The binding site on this NifU family protein from a Nitrososphaeria archaeon poses a mixed chemical problem. Its helices set tyrosines among acidic and basic side chains, while its loops present small, uncharged residues, so a binder must cover nonpolar surface while accommodating the charges around it. All structures and binding effects described here are computed, not measured.

Target sequence: MNPISLRTGMRLEEAVEKAIEEYNKYRGAVAEAKLLSINGDEVLLEISGTLCHTCGFVDYLEDFVYEMERVTSDYVASLKNYEQVGDNKFTVKYEVKKVKF

Starting minibinder, 93 residues: HLLRPAELRRAMDEYIPDYRVDPNAPPLEEGELYSAIAERHGRTYTLYYYYTVENDEIYLYVYEIDENGNIFLYILQLDPDGRLILLEARRVN

Computed backbone of the complex, before any changes:
């Protein structure tokens, strides 16, 4: 399956890296995201910082979904779960699905 | 300059979920304290905010007070693209 149009869209890895760059540009002082893995439709991030102690921190984990929407129309992400793995650190799992035309 | 206060109001609406900005309100004045009521996931929040200008950069200070009296401070900077950079977020009481 190699349609010519596969090279005209943004690849998932590129979209994820751009979304992380935007996430950190606007929140990195209080919440820094790092890519841990991309495995199929699963994106795993580490998010760390003082924002992890605010009462609305889950909304900030959702912000990666928002940054994905800003950088690409080819994929839609959703927050699946998160786990605290340190005092100021979460491992966060997102599901990403390719948008069909 | 004339567009920055309106740009700041627009950025607040996009960044602070469920915050409602009156599009017909007059431009924000530096150092003046403003307030608004916001609704987030069925809970009501009172916002108090003001901005300052330092070295041609706009800094927004937002105090968010929830229904239980918890107060959170957010310090943000308006970037050239009209988005808010979150510099600090913490509970203050």
């Amino acid at each position: 399956m190699n349609p010519i149009s596969l090279r005209t869209g943004m690849r998932l890895e590129e979209a994820v890296e751009k979304a992380i760059e935007e996430y950190n540009k606007y929140r990195g002082a209080v919440a820094e995201a790092k890519l841990l893995s991309i495995n199929g439709d699963e994106v795993l991030l580490e998010i760390s910082g003082t924002l992890c102690h605010t009462c609305g921190f889950v909304d900030y984990l959702e912000d990666f979904v928002y940054e994905m929407e800003r950088v690409t129309s080819d994929y839609v992400a959703s927050l699946k779960n998160y786990e605290q793995v340190g005092d100021n650190k979460f491992t966060v799992k997102y599901e990403v699905k390719k948008v069909k035309f | 300059h004339l567009l920055r206060p309106a740009e700041l109001r627009r950025a607040m609406d996009e960044y602070i979920p469920d915050y409602r900005v009156d599009p017909n309100a007059p431009p924000l004045e530096e150092g003046e304290l403003y307030s608004a009521i916001a609704e987030r996931h069925g809970r009501t929040y009172t916002l108090y905010y003001y901005y300052t200008v330092e070295n041609d950069e706009i800094y927004l200070y937002v105090y968010e007070i929830d229904e239980n009296g918890n107060i959170f401070l957010y310090i943000l900077q308006l970037d050239p693209d009209g988005r808010l950079i979150l510099l600090e977020a913490r509970r203050v009481n």

Each step alters the template, meaning the best design so far, and is compared with it. Changes are always in the binder.

## Step 1: L86->V

L86, on strand 5, forms a backbone hydrogen bond with target Y26 and rests against target V30, L51 and Y60. With valine the design ranks higher and becomes the template. V86 keeps the backbone bond and the V30 contact. Elsewhere, binder E14 pairs with target R70, binder Y15 bonds to target Y60, and binder A89 meets target V30. The smaller side chain may let the surfaces settle together.

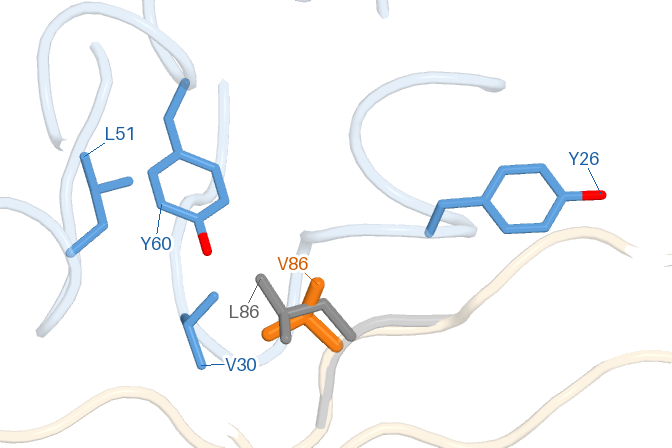
L86->V, with the old side chain gray, the new one orange, and target Y26, V30, L51 and Y60 blue. Here and below, any dashes link polar atoms that lie close in one sampled model; the discussion ignores those that don't recur across predictions.

## Step 2: Y15->K

Y15, in helix 1, lies against target Y60 and hydrogen-bonds to it. Lysine makes the modelled interaction weaker. No reliable pose emerges, so the lost ring contact is only a possible cause.

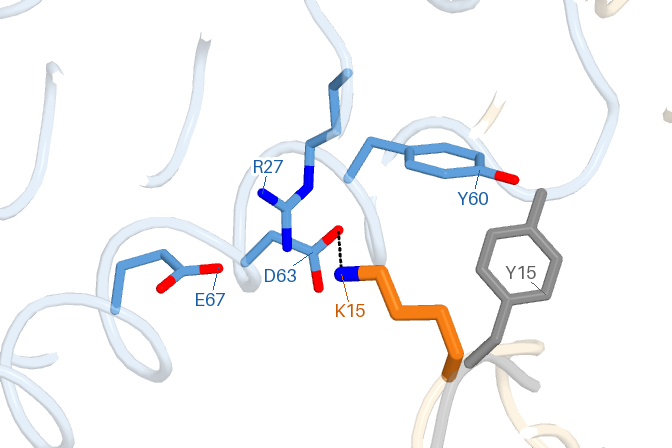
Y15->K beside target R27, Y60, D63 and E67.

## Step 3: R83->W

R83, on strand 5, forms salt bridges with target E22 and E67 and leans on target Y26 and R70, despite the nearby positive charges of target R27 and R70. The tryptophan variant ranks far lower. Its placement is uncertain, but a bulky neutral ring cannot replace those salt bridges.

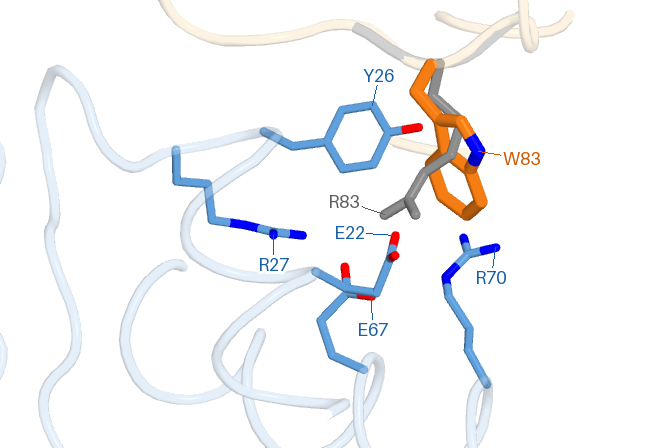
R83->W laid onto the template's pose, with target E22, Y26, R27, E67 and R70.

## Step 4: E64->N

E64, on strand 3, only grazes target C55. The ranking is essentially unchanged, and the template stays. Asparagine is just as peripheral, suggesting that this charge matters little.

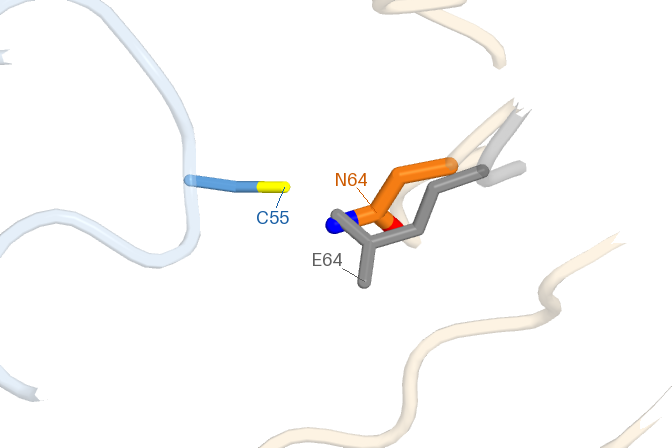
E64->N near target C55.

## Step 5: R83->Q

Glutamine replaces the arginine that bridges target E22 and E67. This design is predicted to bind far more weakly. No dependable pose is found; polarity without arginine's charge and reach appears insufficient.

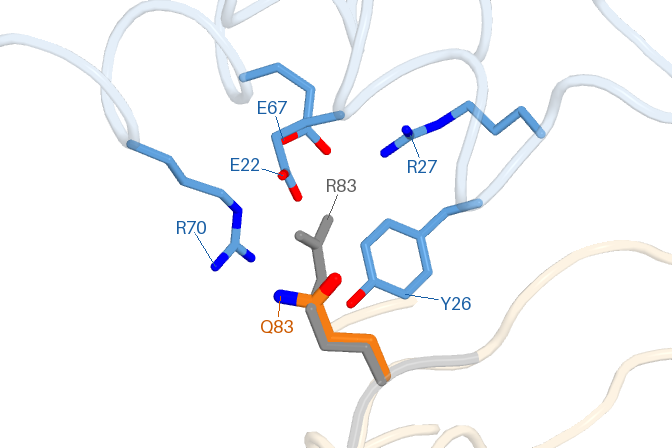
R83->Q overlaid on the template's pose, with target E22, Y26, R27, E67 and R70.

## Step 6: P17->L and A89->V

Loop residue P17 brushes target D59, while A89, on strand 5, touches target V30 and makes a backbone hydrogen bond to target T50. The pair ranks lower. L17 finds no lasting contact, and V89 meets target V30, L51 and T54. Binder H41 gains contact with target E62, but binder E14 and Y15 lose their links to target R70 and Y60. Those losses may outweigh the added packing, and either change could be responsible.

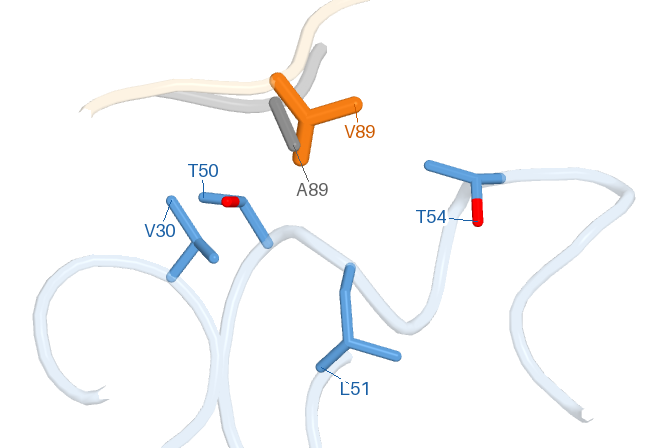
A89->V among target V30, T50, L51 and T54.

## Step 7: Y74->E

Y74, on strand 4, sits against target Y60. The modelled interaction gets stronger with glutamate, which is carried forward. E74 hydrogen-bonds to target Y60, and binder D81 gains a salt bridge with target K25, although binder E14 and Y15 let go of target R70 and Y60. A carboxylate is a good acceptor for a tyrosine hydroxyl, which may explain the gain.

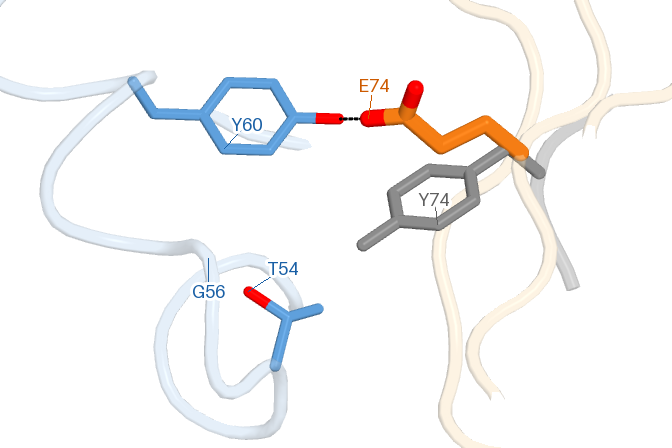
Y74->E with target T54, G56 and Y60.

## Step 8: R83->H and A89->M

These changes replace the arginine paired with target E22 and E67 and the alanine beside target V30 and T50. Predicted binding is much weaker. The complex cannot be placed reliably. Histidine is shorter and mostly neutral, and methionine may crowd its neighbours, but their effects cannot be separated.

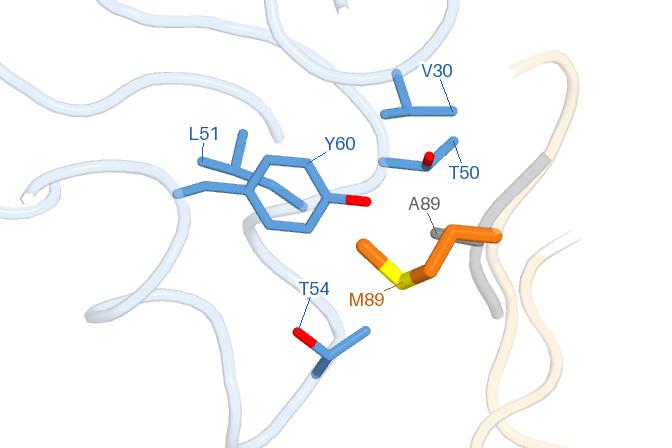
A89->M with target V30, T50, L51, T54 and Y60.

## Step 9: I16->R and D79->A

I16, in a loop, has no persistent target contact; D79, on strand 4, touches and hydrogen-bonds to target Y26. The variant is predicted to bind more tightly, and both changes enter the template. R16 lies along target D59 and forms a salt bridge with target D63. A79 leaves target Y26, and binder D81 takes over there. A positive charge plausibly suits this acidic patch, though neither change is tested alone.

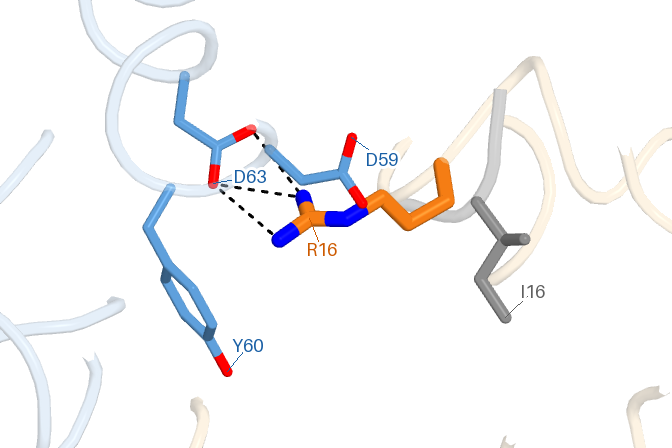
I16->R beside target D59, Y60 and D63.

## Step 10: R83->Y and A89->Q

In the template, R83 pairs with target E22 and E67, and A89 contacts target V30 and T50. Replacing both ranks far lower. Y83 still rests on target Y26 and R70 but forms no salt bridges, while Q89 touches target V30 and T54 without the backbone bond to T50. The missing charge is a likely contributor.

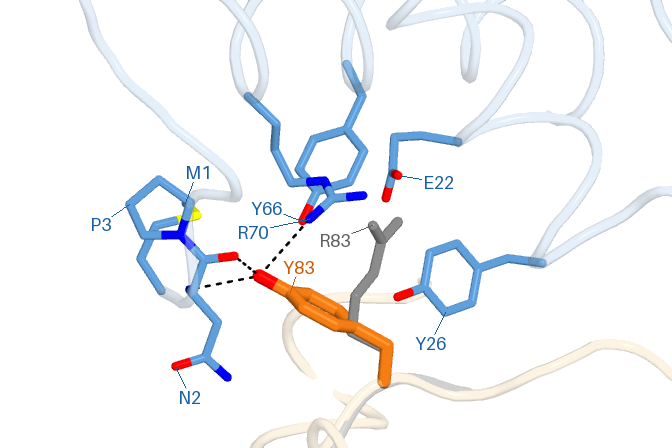
R83->Y with nearby target residues including E22, Y26, Y66 and R70.

## Step 11: R43->L

R43, on strand 2, hydrogen-bonds to the backbone of target C55. Leucine leaves predicted binding about level and is not kept. It makes no stable contact, and binder D81 loses its salt bridge with target K25, so both interactions seem dispensable here.

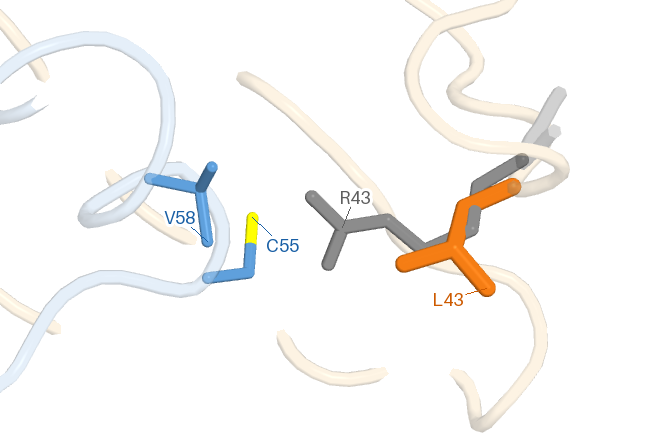
R43->L near target C55 and V58.

## Step 12: R16->Y and R83->M

R16 engages target D59 and D63, and R83 pairs with target E22 and E67. The modelled interaction gets much weaker. Y16 has no regular partner, M83 retains only packing against target Y26 and R70, and binder Y45 picks up target C55. Nonpolar contact apparently cannot offset the lost ion pairs, though each change's share is unknown.

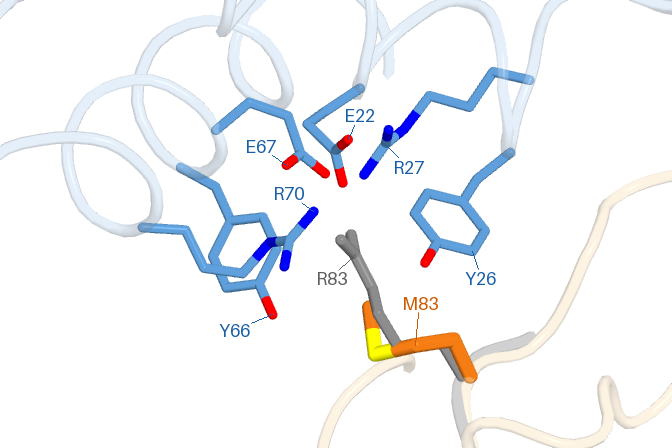
R83->M among target E22, Y26, R27, Y66, E67 and R70.

## Step 13: E14->P and E74->M

E14, in helix 1, just reaches target Y66, and E74 hydrogen-bonds to target Y60. Together the changes rank far lower. P14 sits against target Y66, M74 hardly meets target Y60, and the bridge from binder D81 to target K25 disappears. The lost hydrogen bond, helix strain from proline, or both could account for this.

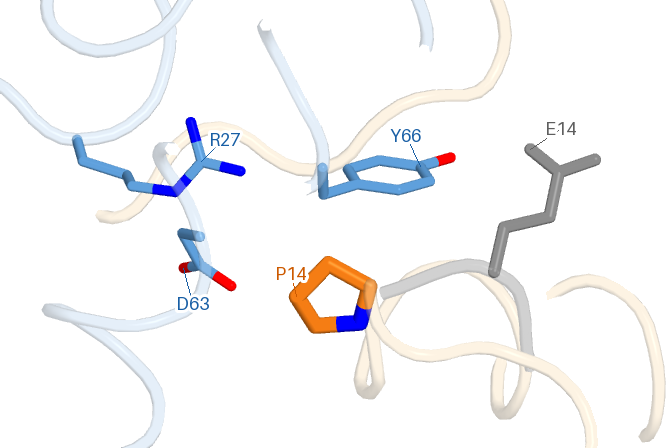
E14->P, with the old binder laid onto the new pose, near target R27, D63 and Y66.

## Step 14: R83->A

Alanine trims away the side chain that reaches target E22, E67 and R70. The design is predicted to bind far more weakly. A83 touches only target Y26. Since alanine adds no bulk, the penalty likely reflects the loss of arginine's own interactions.

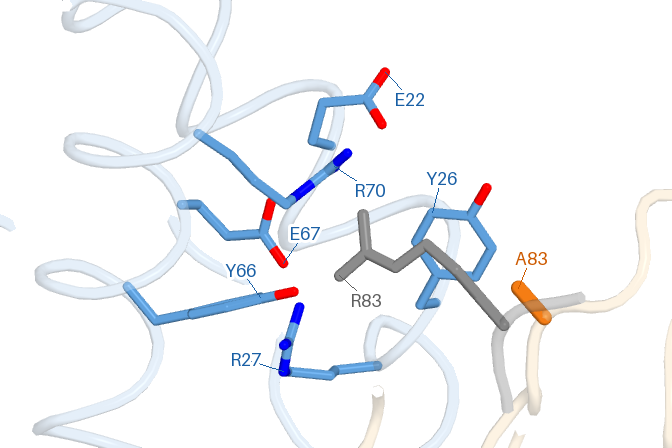
R83->A with target E22, Y26, R27, Y66, E67 and R70.

## Step 15: Y15->H and R91->N

Y15 now only skims target Y60 and D63, and R91, on strand 5, skims target H53. The combination ranks higher and becomes the template. H15 stays marginal, near target R27, D63 and Y66, whereas N91 hydrogen-bonds to the backbone of target H53 and C55 and contacts target T54. Binder H41 bonds to target E62, and binder N70 and F72 meet target C55 and G56, respectively. A short amide seems well matched to this loop's backbone, although histidine may also contribute.

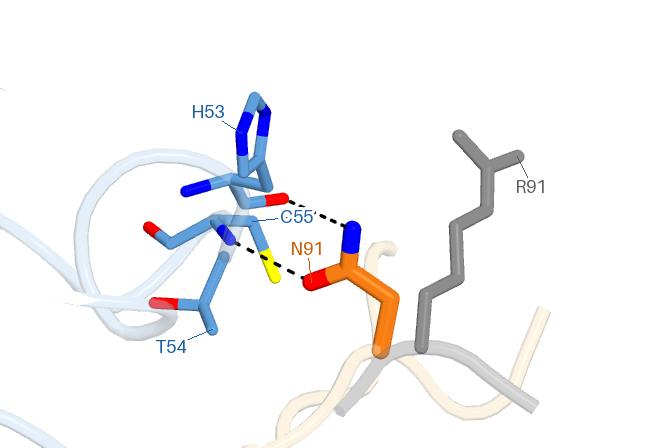
R91->N beside target H53, T54 and C55.

## Step 16: V86->L and N91->R

V86 bonds to the backbone of target Y26 and touches target R27 and V30; N91 holds the target's H53 to C55 loop. Restoring both starting residues makes the modelled interaction much weaker. L86 keeps its backbone bond but trades target R27 for Y60, and R91 loses the loop bonds. Binder P17 and H41 release target Y66 and E62, although binder A89 regains target T50. The longer side chains may shift how the binder sits.

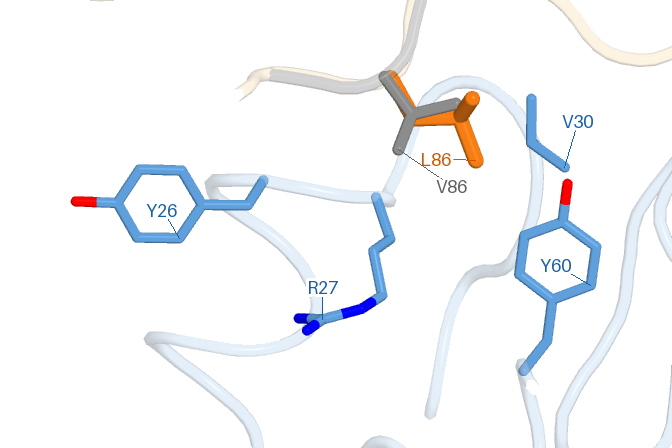
V86->L with target Y26, R27, V30 and Y60.

## Step 17: V86->I and N91->R

Isoleucine replaces the valine against target R27 and V30, and arginine again replaces the loop-binding asparagine. This variant ranks lower. Its contacts shift as in step 16, so they do not explain why isoleucine costs less than leucine. The loss of N91's hydrogen bonds probably hurts both variants.

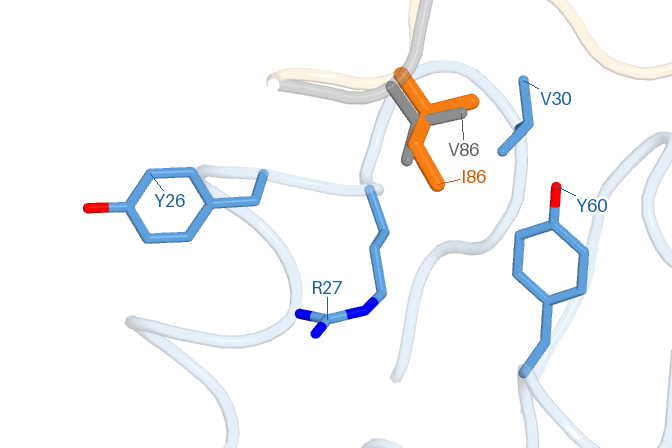
V86->I with target Y26, R27, V30 and Y60.

## Step 18: D18->I

Loop residue D18 hydrogen-bonds to target Y66. The ranking hardly moves, and the template is retained. I18 only brushes target D59 and Y66, while binder R40 and F72 lose packing against target D59 and C55. These contacts appear to add little on balance.

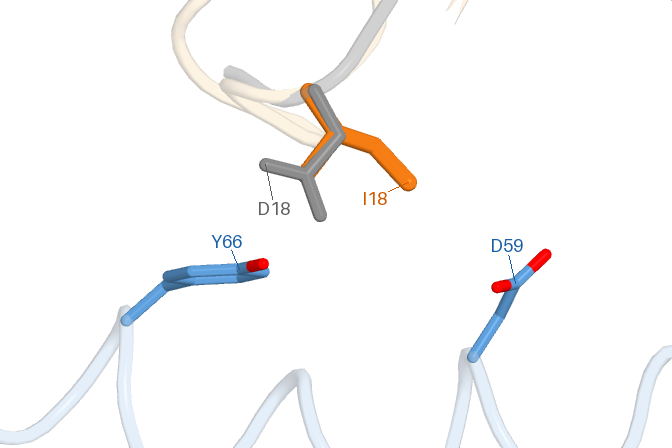
D18->I near target D59 and Y66.

## Step 19: V86->F

Phenylalanine replaces the valine seated by target Y26, R27 and V30. Predicted binding becomes far weaker. No trustworthy pose results, but the ring is probably too large for a spot where the two backbones meet.

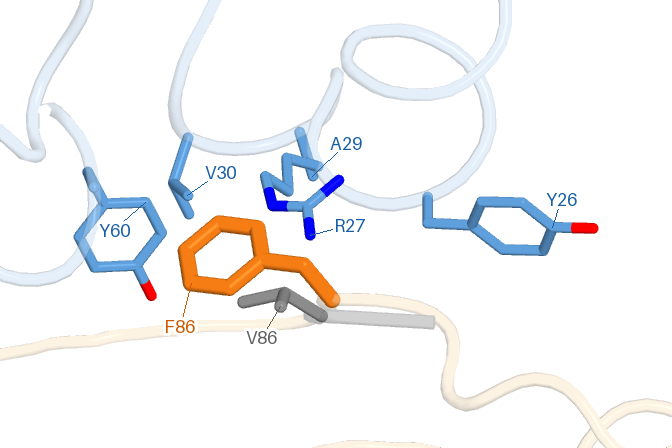
V86->F laid onto the template's pose, with target Y26, R27, A29, V30 and Y60.

## What the predictions favor

The best design is the template from step 15, which ranks far higher than the start and has a confidently predicted interface. It carries Y15->H, I16->R, Y74->E, D79->A, L86->V and R91->N.

Final sequence: HLLRPAELRRAMDEHRPDYRVDPNAPPLEEGELYSAIAERHGRTYTLYYYYTVENDEIYLYVYEIDENGNIFLEILQLAPDGRLIVLEARNVN

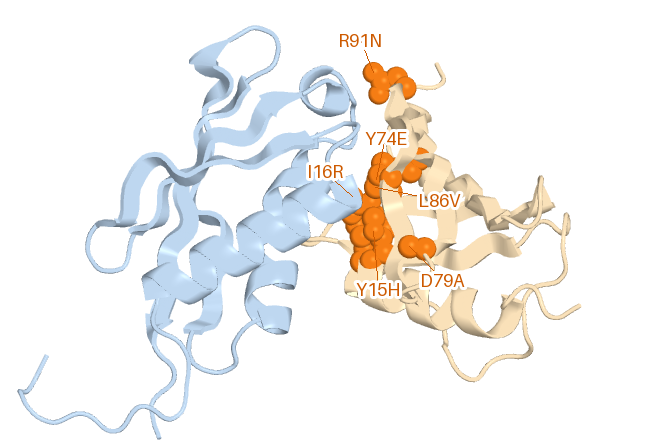
The final complex, with the target pale blue, the binder pale orange, and side chains that differ from the start as orange spheres.

The predictions favor a binder anchored through strand 5. Position 83 calls for arginine, which combines packing against target Y26 with a salt bridge to target E67; every variant replacing it ranks far lower. Position 86 favors compact valine beside the backbone bond to target Y26. On strand 4, position 74 favors glutamate as a hydrogen-bond partner for target Y60.

Paired changes give less direct support for arginine at binder position 16, facing target D59 and D63, asparagine at 91, facing the target's loop backbone, and alanine at 89, against target V30. Binder positions 18, 43 and 64 tolerate the substitutions tried. The modelled results argue against removing the charge at 83, adding bulk at 86 or possibly 89, and placing lysine at 15.